The target is the Activator of Hsp90 ATPase homologue 1/2-like C-terminal domain-containing protein from Jannaschia.

Target sequence: MMQVFTVRRSRRFAQRPSRVFDAWLDPALRAQFETPEGSGMSHVTLATQEGESGEILIAPGDTEVGRMFDTIRILQPGRLAVVHGWGVFGGNPAMTMQNVFDVTPDGDGCTFTGTSQMVVLGEQPTEADVARGWDDMLDRFAGVLERTSQED

Starting minibinder: SEEEEEEELEKEVRSMFKVFDIMGGRMLANVKTDNPIFEKVKKVNLDIIDLDPEEREEKIKEFIEELKAKLREEQ

Computed backbone of the complex, before any changes:
């Protein structure tokens, strides 16, 4: 069984567009919202520039269950990133995605939108599972922005 | 020590539940491992994934305490 779906999530932030976009791609911050402490996930390689590839190891309790890979295909600094990814779970290809991250001015702040277009080889994750994962990651990201804005 | 083993067990189990939260709850259900703790976590996670967060945390605590109790019995 195969699924094809799109999940789109937006958040309004009080910070300026370029500030939010730069934080989303900042290698010093990404682990705090993508692979939080205690999650069993870690970055093997972080892609930061157009054409670079990254990798996340998923090994809770030191038991490897999967890996996620990505490549930045388009990067327009301060505005847009298009990232292609795929995942291997249990040694098998499980999914592919195109993730689009964009930021637009919105009053004194911005609207950050993440769009994930996915092919999933199987019944899980469902569209609802993926949407919930995005919401949780964006909640963590909002917390990171709040902490770093106070420090700036 | 027994306390250190129980603390490490809890950290390991919580990281397993955490990865289910991050990866979307059900995705790892079909991943087979040779880790018997992870296989038990998979079953528990399917039973509790749709509970409110407070109820889910209570079930996780109960599961962890059951594992700790079994570890103490093996002494």
């Amino acid at each position: 069984m195969m699924q094809v779906f799109t999940v789109r999530r937006s958040r309004r932030f009080a910070q300026r567009p370029s500030r939010v976009f730069d934080a989303w791609l900042d290698p010093a911050l990404r682990a705090q919202f993508e692979t939080p402490e205690g999650s069993g996930m870690s970055h093997v390689t972080l892609a930061t520039q157009e054409g670079e590839s990254g990798e996340i190891l998923i090994a809770p309790g030191d038991t490897e269950v999967g890996r996620m890979f990505d490549t930045i295909r388009i990067l327009q600094p301060g505005r847009l990133a298009v990232v292609h990814g795929w995942g291997v779970f249990g040694g098998n290809p499980a999914m592919t995605m195109q993730n689009v991250f964009d930021v637009t001015p919105d009053g004194d702040g911005c609207t950050f939108t993440g769009t994930s277009q996915m092919v999933v080889l199987g019944e899980q994750p469902t569209e609802a599972d993926v949407a919930r994962g995005w919401d949780d990651m964006l909640d963590r990201f909002a917390g990171v922005l709040e902490r770093t804005s106070q420090e700036d | 020590s027994e306390e250190e083993e129980e603390e490490e067990l809890e950290k390991e189990v919580r990281s397993m539940f955490k990865v289910f939260d991050i990866m979307g709850g059900r995705m790892l259900a079909n991943v087979k491992t040779d880790n018997p703790i992870f296989e038990k976590v998979k079953k528990v996670n399917l039973d509790i994934i749709d509970l409110d967060p407070e109820e889910r945390e209570e079930k996780i605590k109960e599961f962890i305490e059951e594992l700790k109790a079994k570890l103490r019995e093996e002494q």

All structures and binding effects here, however plausible, are computed predictions, not measurements.

Rate the binder substitutions Met23 to Arg and Leu28 to Ser, together, as positive, negative or null for affinity.

Prediction: Negative, most likely. Both loop residues originally rest against hydrophobic target side chains. Arg23 keeps target Met41 but loses Ile58 and Phe89, while Ser28 gives up target Val65 and Phe89. Polar groups probably suit this patch poorly, though neither substitution is tested alone. The starting sequence remains the working design.

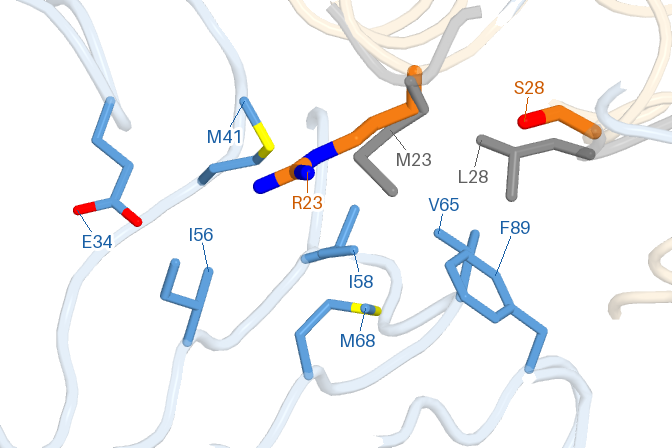
Met23 to Arg and Leu28 to Ser (old side chains gray, new orange) near target Met41, Ile58, Val65 and Phe89 (blue). Here and below, any dashes link polar atoms that lie close in one sampled model; the description keeps to bonds found in a majority of the models.

Should we expect Glu12 to Thr with Arg26 to Thr to leave binding intact, or change it?

Prediction: Leave it about intact. In the first helix, Thr12 only grazes target Gly61, which glutamate lay against. In the loop, Thr26 meets target Gln124 as arginine did. Neither substitution is kept.

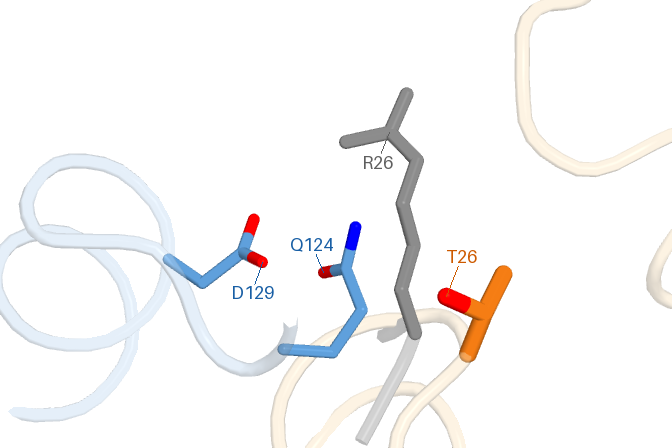
Arg26 to Thr beside target Gln124 and Asp129.

Where does the Val19 to Ala mutant stand relative to the working design?

Prediction: Ahead in modelled binding. This first-helix position keeps target Pro60 and loses Met41, while binder Lys18 gains contact with target Pro36 and a hydrogen bond to the backbone of target Glu37. A smaller side chain may let the helix settle better against that target loop. Ala19 is carried forward.

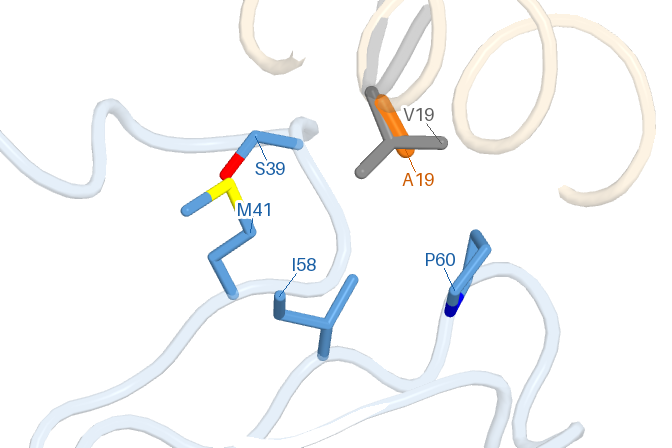
Val19 to Ala among target Ser39, Met41, Ile58 and Pro60.

How does Lys18 to Leu with Met27 to Thr change binding?

Prediction: It boosts computed binding. On the first helix, Leu18 lies against target Gly38 and Ser39, giving up lysine's contacts with target Pro36 and Glu37. In the loop, Thr27 retains target Phe89 and Pro125 but loses Met95. The contacts do not explain the gain, and either substitution could be responsible. Both join the working design.

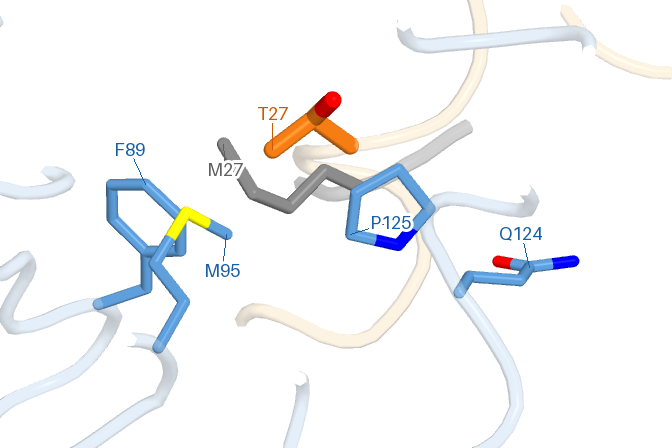
Met27 to Thr near target Phe89, Met95, Gln124 and Pro125.

Is Gly24 to Asn bad news for binding?

Prediction: No, good news: expected binding rises. The loop glycine made a backbone hydrogen bond to target Arg132; asparagine instead sits against Asp129 and Val130 on the same target helix. Adding a side chain plausibly fills space that glycine left empty. Asn24 is kept.

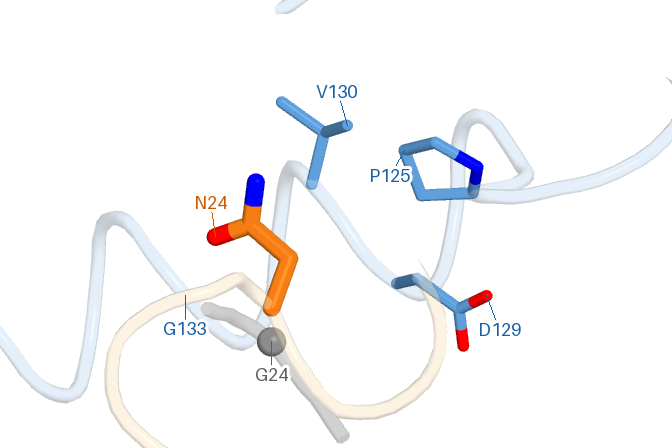
Gly24 to Asn beside target Pro125, Asp129, Val130 and Gly133.

Is the Met16 to Trp mutant worse at binding than the working design?

Prediction: Yes, it is modelled as worse. Like methionine, this first-helix tryptophan touches target Pro60, and it adds a hydrogen bond to that residue's backbone and contact with target Gly61. However, binder Ser15 loses target Pro60, suggesting that the bulky ring displaces its neighbour. Met16 stays.

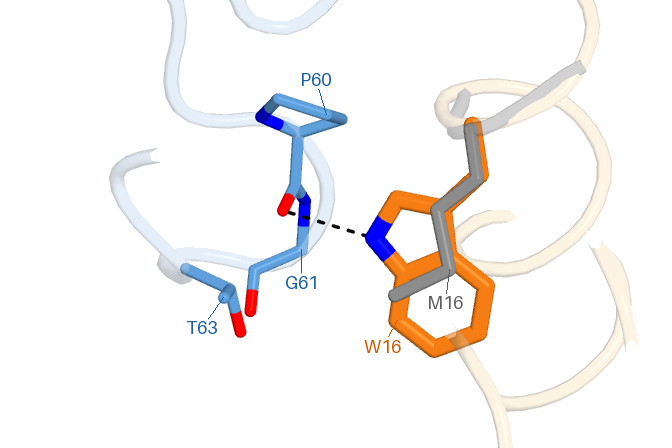
Met16 to Trp near target Pro60, Gly61 and Thr63.

Is Glu12 to Gln with Arg26 to Gln positive, negative or null for affinity?

Prediction: Negative, most likely. Position 12 still meets target Gly61, but binder Glu8 comes near the similarly charged target Asp62. In the current working design, Arg26 forms a salt bridge with target Asp129, despite lying close to target Arg132; glutamine keeps only target Gln124. Losing that bridge may be the cost, though the pair cannot be separated. Both are dropped.

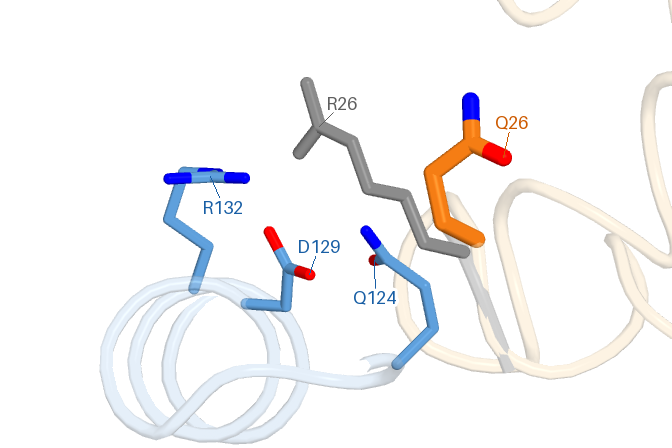
Arg26 to Gln beside target Gln124, Asp129 and Arg132.

Should we expect Leu18 to Met to preserve binding, or alter it?

Prediction: Roughly preserve it. Methionine keeps target Gly38 and Ser39 and also reaches Pro36, without evident benefit. Either nonpolar side chain seems adequate against this target loop, and Leu18 remains.

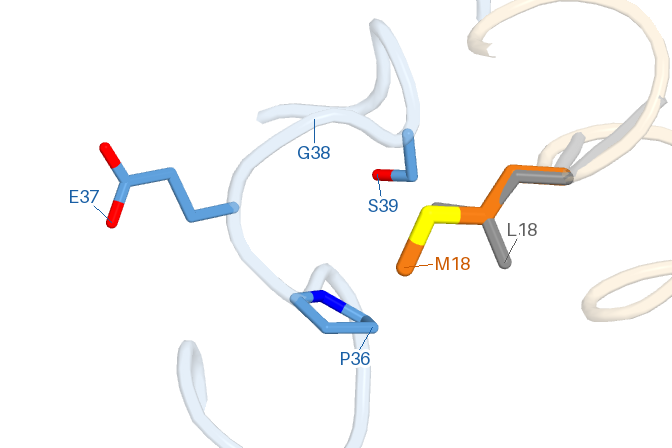
Leu18 to Met along target Pro36, Glu37, Gly38 and Ser39.

Where does the Glu12 to Asn mutant stand against the working design?

Prediction: About level in computed binding. Asparagine still touches target Gly61. Binder Ser15 gains hydrogen bonds to the backbone of target Gly38 and Ser39, while binder Glu8 again approaches target Asp62. These effects may cancel, or each may matter little. Glu12 is retained.

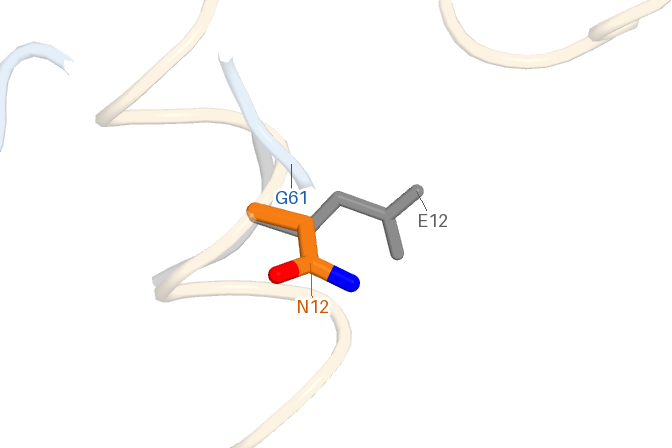
Glu12 to Asn beside target Gly61.

How does Asn35 to Leu affect binding?

Prediction: It erodes modelled binding. This loop asparagine hydrogen-bonds to target Thr63. Leucine's side chain cannot do so and hardly reaches it. Binder Thr33 also loses target Thr63, and binder Ser15 loses target Pro60, so the bond may help position the surrounding interface. Asn35 stays.

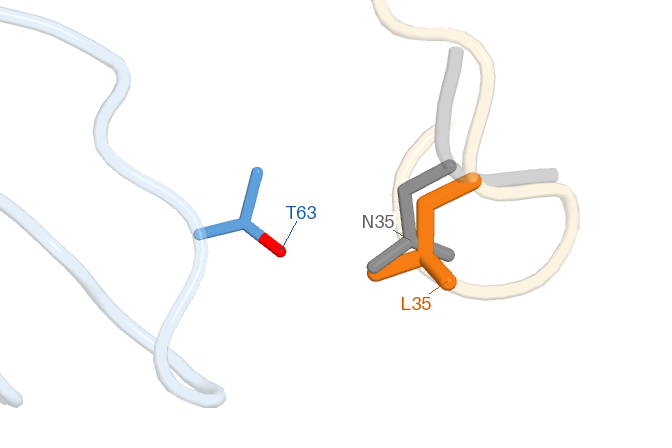
Asn35 to Leu next to target Thr63.

Is Leu46 to Val bad news for binding?

Prediction: No, the expected effect is neutral. Neither side chain at this second-helix position makes lasting contact with the target, which probably explains why shortening it matters little. The working design is unchanged.

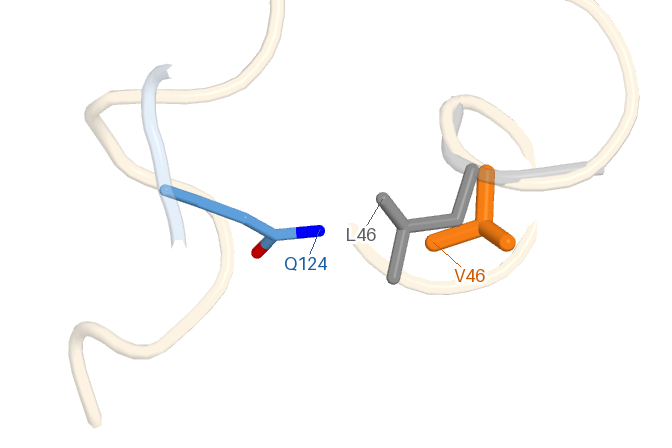
Leu46 to Val, shown with target Gln124.

Is the Phe38 to Lys mutant worse at binding than the working design?

Prediction: Yes, it is computed to be far worse. Phenylalanine reaches from the second helix to target Val65. The mutant cannot be placed reliably on the target, so its contacts are unknown. A charge here may disrupt hydrophobic packing at the interface or within the binder itself. Phe38 is retained.

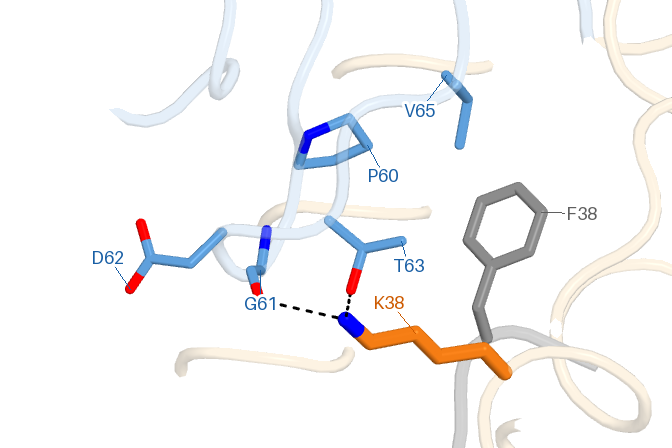
Phe38 to Lys with target Pro60, Thr63 and Val65.

How does Thr27 to Phe with Leu28 to Lys rate for affinity: positive, negative or null?

Prediction: Strongly negative, most likely. Phe27 keeps target Phe89 but loses Pro125, and Lys28 gives up leucine's hold on target Val65 and Phe89. Both mutants that make position 28 polar fare poorly, which suggests that it needs a hydrophobic side chain, although each carries a second substitution. The pair is discarded.

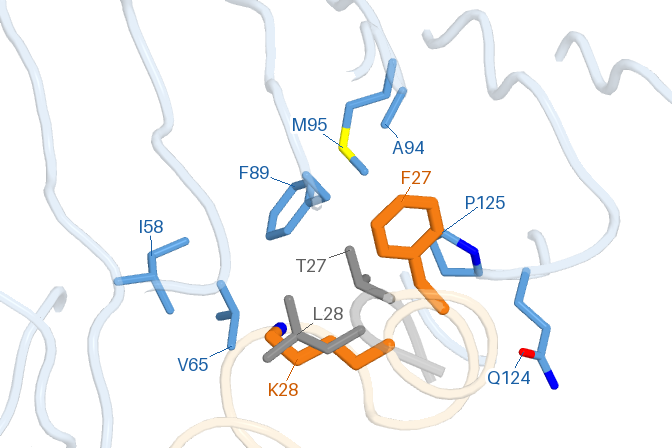
Thr27 to Phe and Leu28 to Lys near target Val65, Phe89, Met95 and Pro125.

Should we expect Ile22 to Asn to leave binding intact, or change it?

Prediction: Change it, for the worse. At the end of the first helix, isoleucine nestles against target Pro36 and Met41. Asparagine keeps the proline and hydrogen-bonds to target Arg140, but loses the methionine. Binder Ser15 also shifts its hydrogen bond from target Gly61 to Gly38. The new polar bonds apparently do not repay the lost hydrophobic contact, and Ile22 stays.

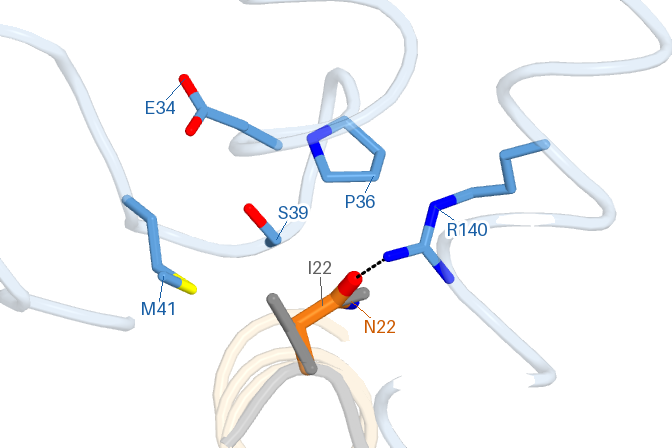
Ile22 to Asn among target Pro36, Ser39, Met41 and Arg140.

Where does the Met23 to Phe mutant fall relative to the working design?

Prediction: Far behind in expected binding. Phenylalanine meets the same target residues as methionine: Met41, Ile58, Met68 and Phe89. Nearby, however, binder Asn24 trades target Val130 for Pro125, and binder Arg26 loses its salt bridge to target Asp129. The rigid ring may distort the loop where flexible methionine fits, so hydrophobicity alone seems insufficient. Met23 remains.

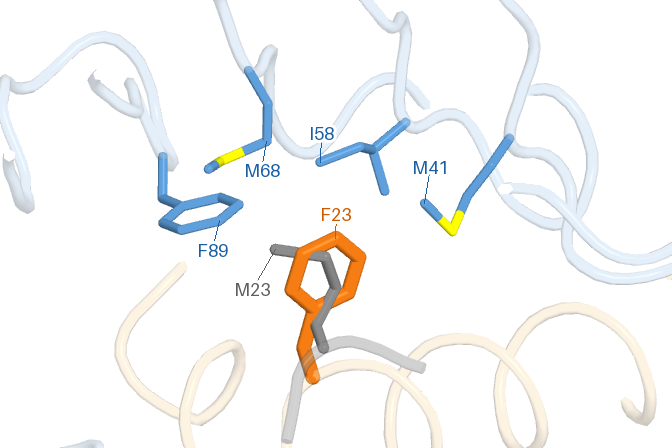
Met23 to Phe among target Met41, Ile58, Met68 and Phe89.

Briefly, what does Ser15 to Ala do to binding?

Prediction: It leaves modelled binding about as is. This first-helix position keeps target Pro60 but loses its hydrogen bond to the backbone of target Gly61. That bond seems dispensable, perhaps because water can replace it. The substitution is not adopted.

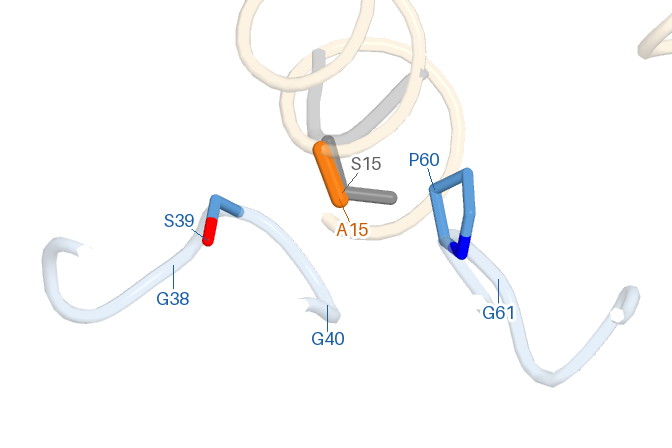
Ser15 to Ala near target Gly38, Ser39, Pro60 and Gly61.

Is Leu18 to Tyr bad news for binding?

Prediction: No, the computed effect is neutral. Like methionine, tyrosine adds target Pro36 to the contacts with Gly38 and Ser39. The site appears to accommodate a larger side chain without rewarding it. Leu18 stays.

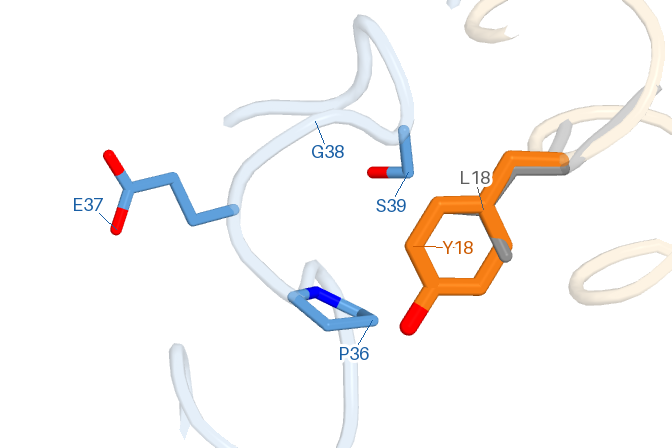
Leu18 to Tyr along target Pro36, Glu37, Gly38 and Ser39.

The best design overall carries Lys18 to Leu, Val19 to Ala, Gly24 to Asn and Met27 to Thr. It is predicted to bind far better than the start, with a confidently modelled interface.

Final sequence: SEEEEEEELEKEVRSMFLAFDIMNGRTLANVKTDNPIFEKVKKVNLDIIDLDPEEREEKIKEFIEELKAKLREEQ

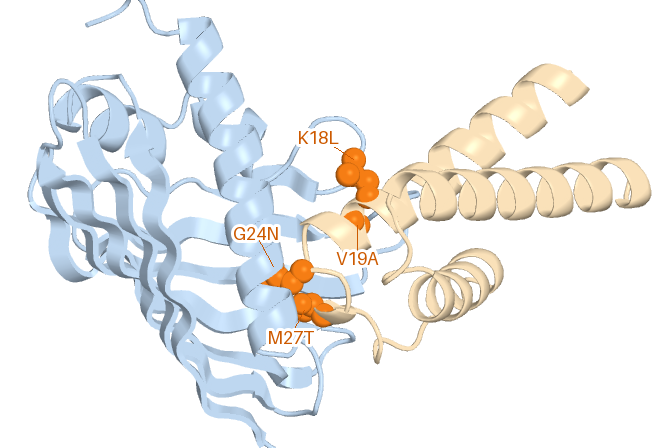
The final complex, with the target pale blue, the binder pale orange and the side chains that differ from the start as orange spheres.

The predictions favor a binder that covers the target's hydrophobic Met41, Ile58, Val65, Met68 and Phe89 with well-fitted nonpolar side chains: isoleucine at 22, flexible methionine at 23, phenylalanine at 38 and probably leucine at 28. Around these, they favor a small alanine at 19, Asn24 against the target helix and Asn35 bonded to target Thr63. Binder Arg26 may help where it pairs with target Asp129, and binder Leu18 and Thr27 are supported as a pair.

Binder positions 12, 15, 18 and 46 tolerate the single substitutions tried. The predictions argue against putting polar or charged side chains on the hydrophobic patch, removing the hydrogen bond at 35, or placing bulky aromatic rings at 16 and 23, even when those rings keep or add contacts.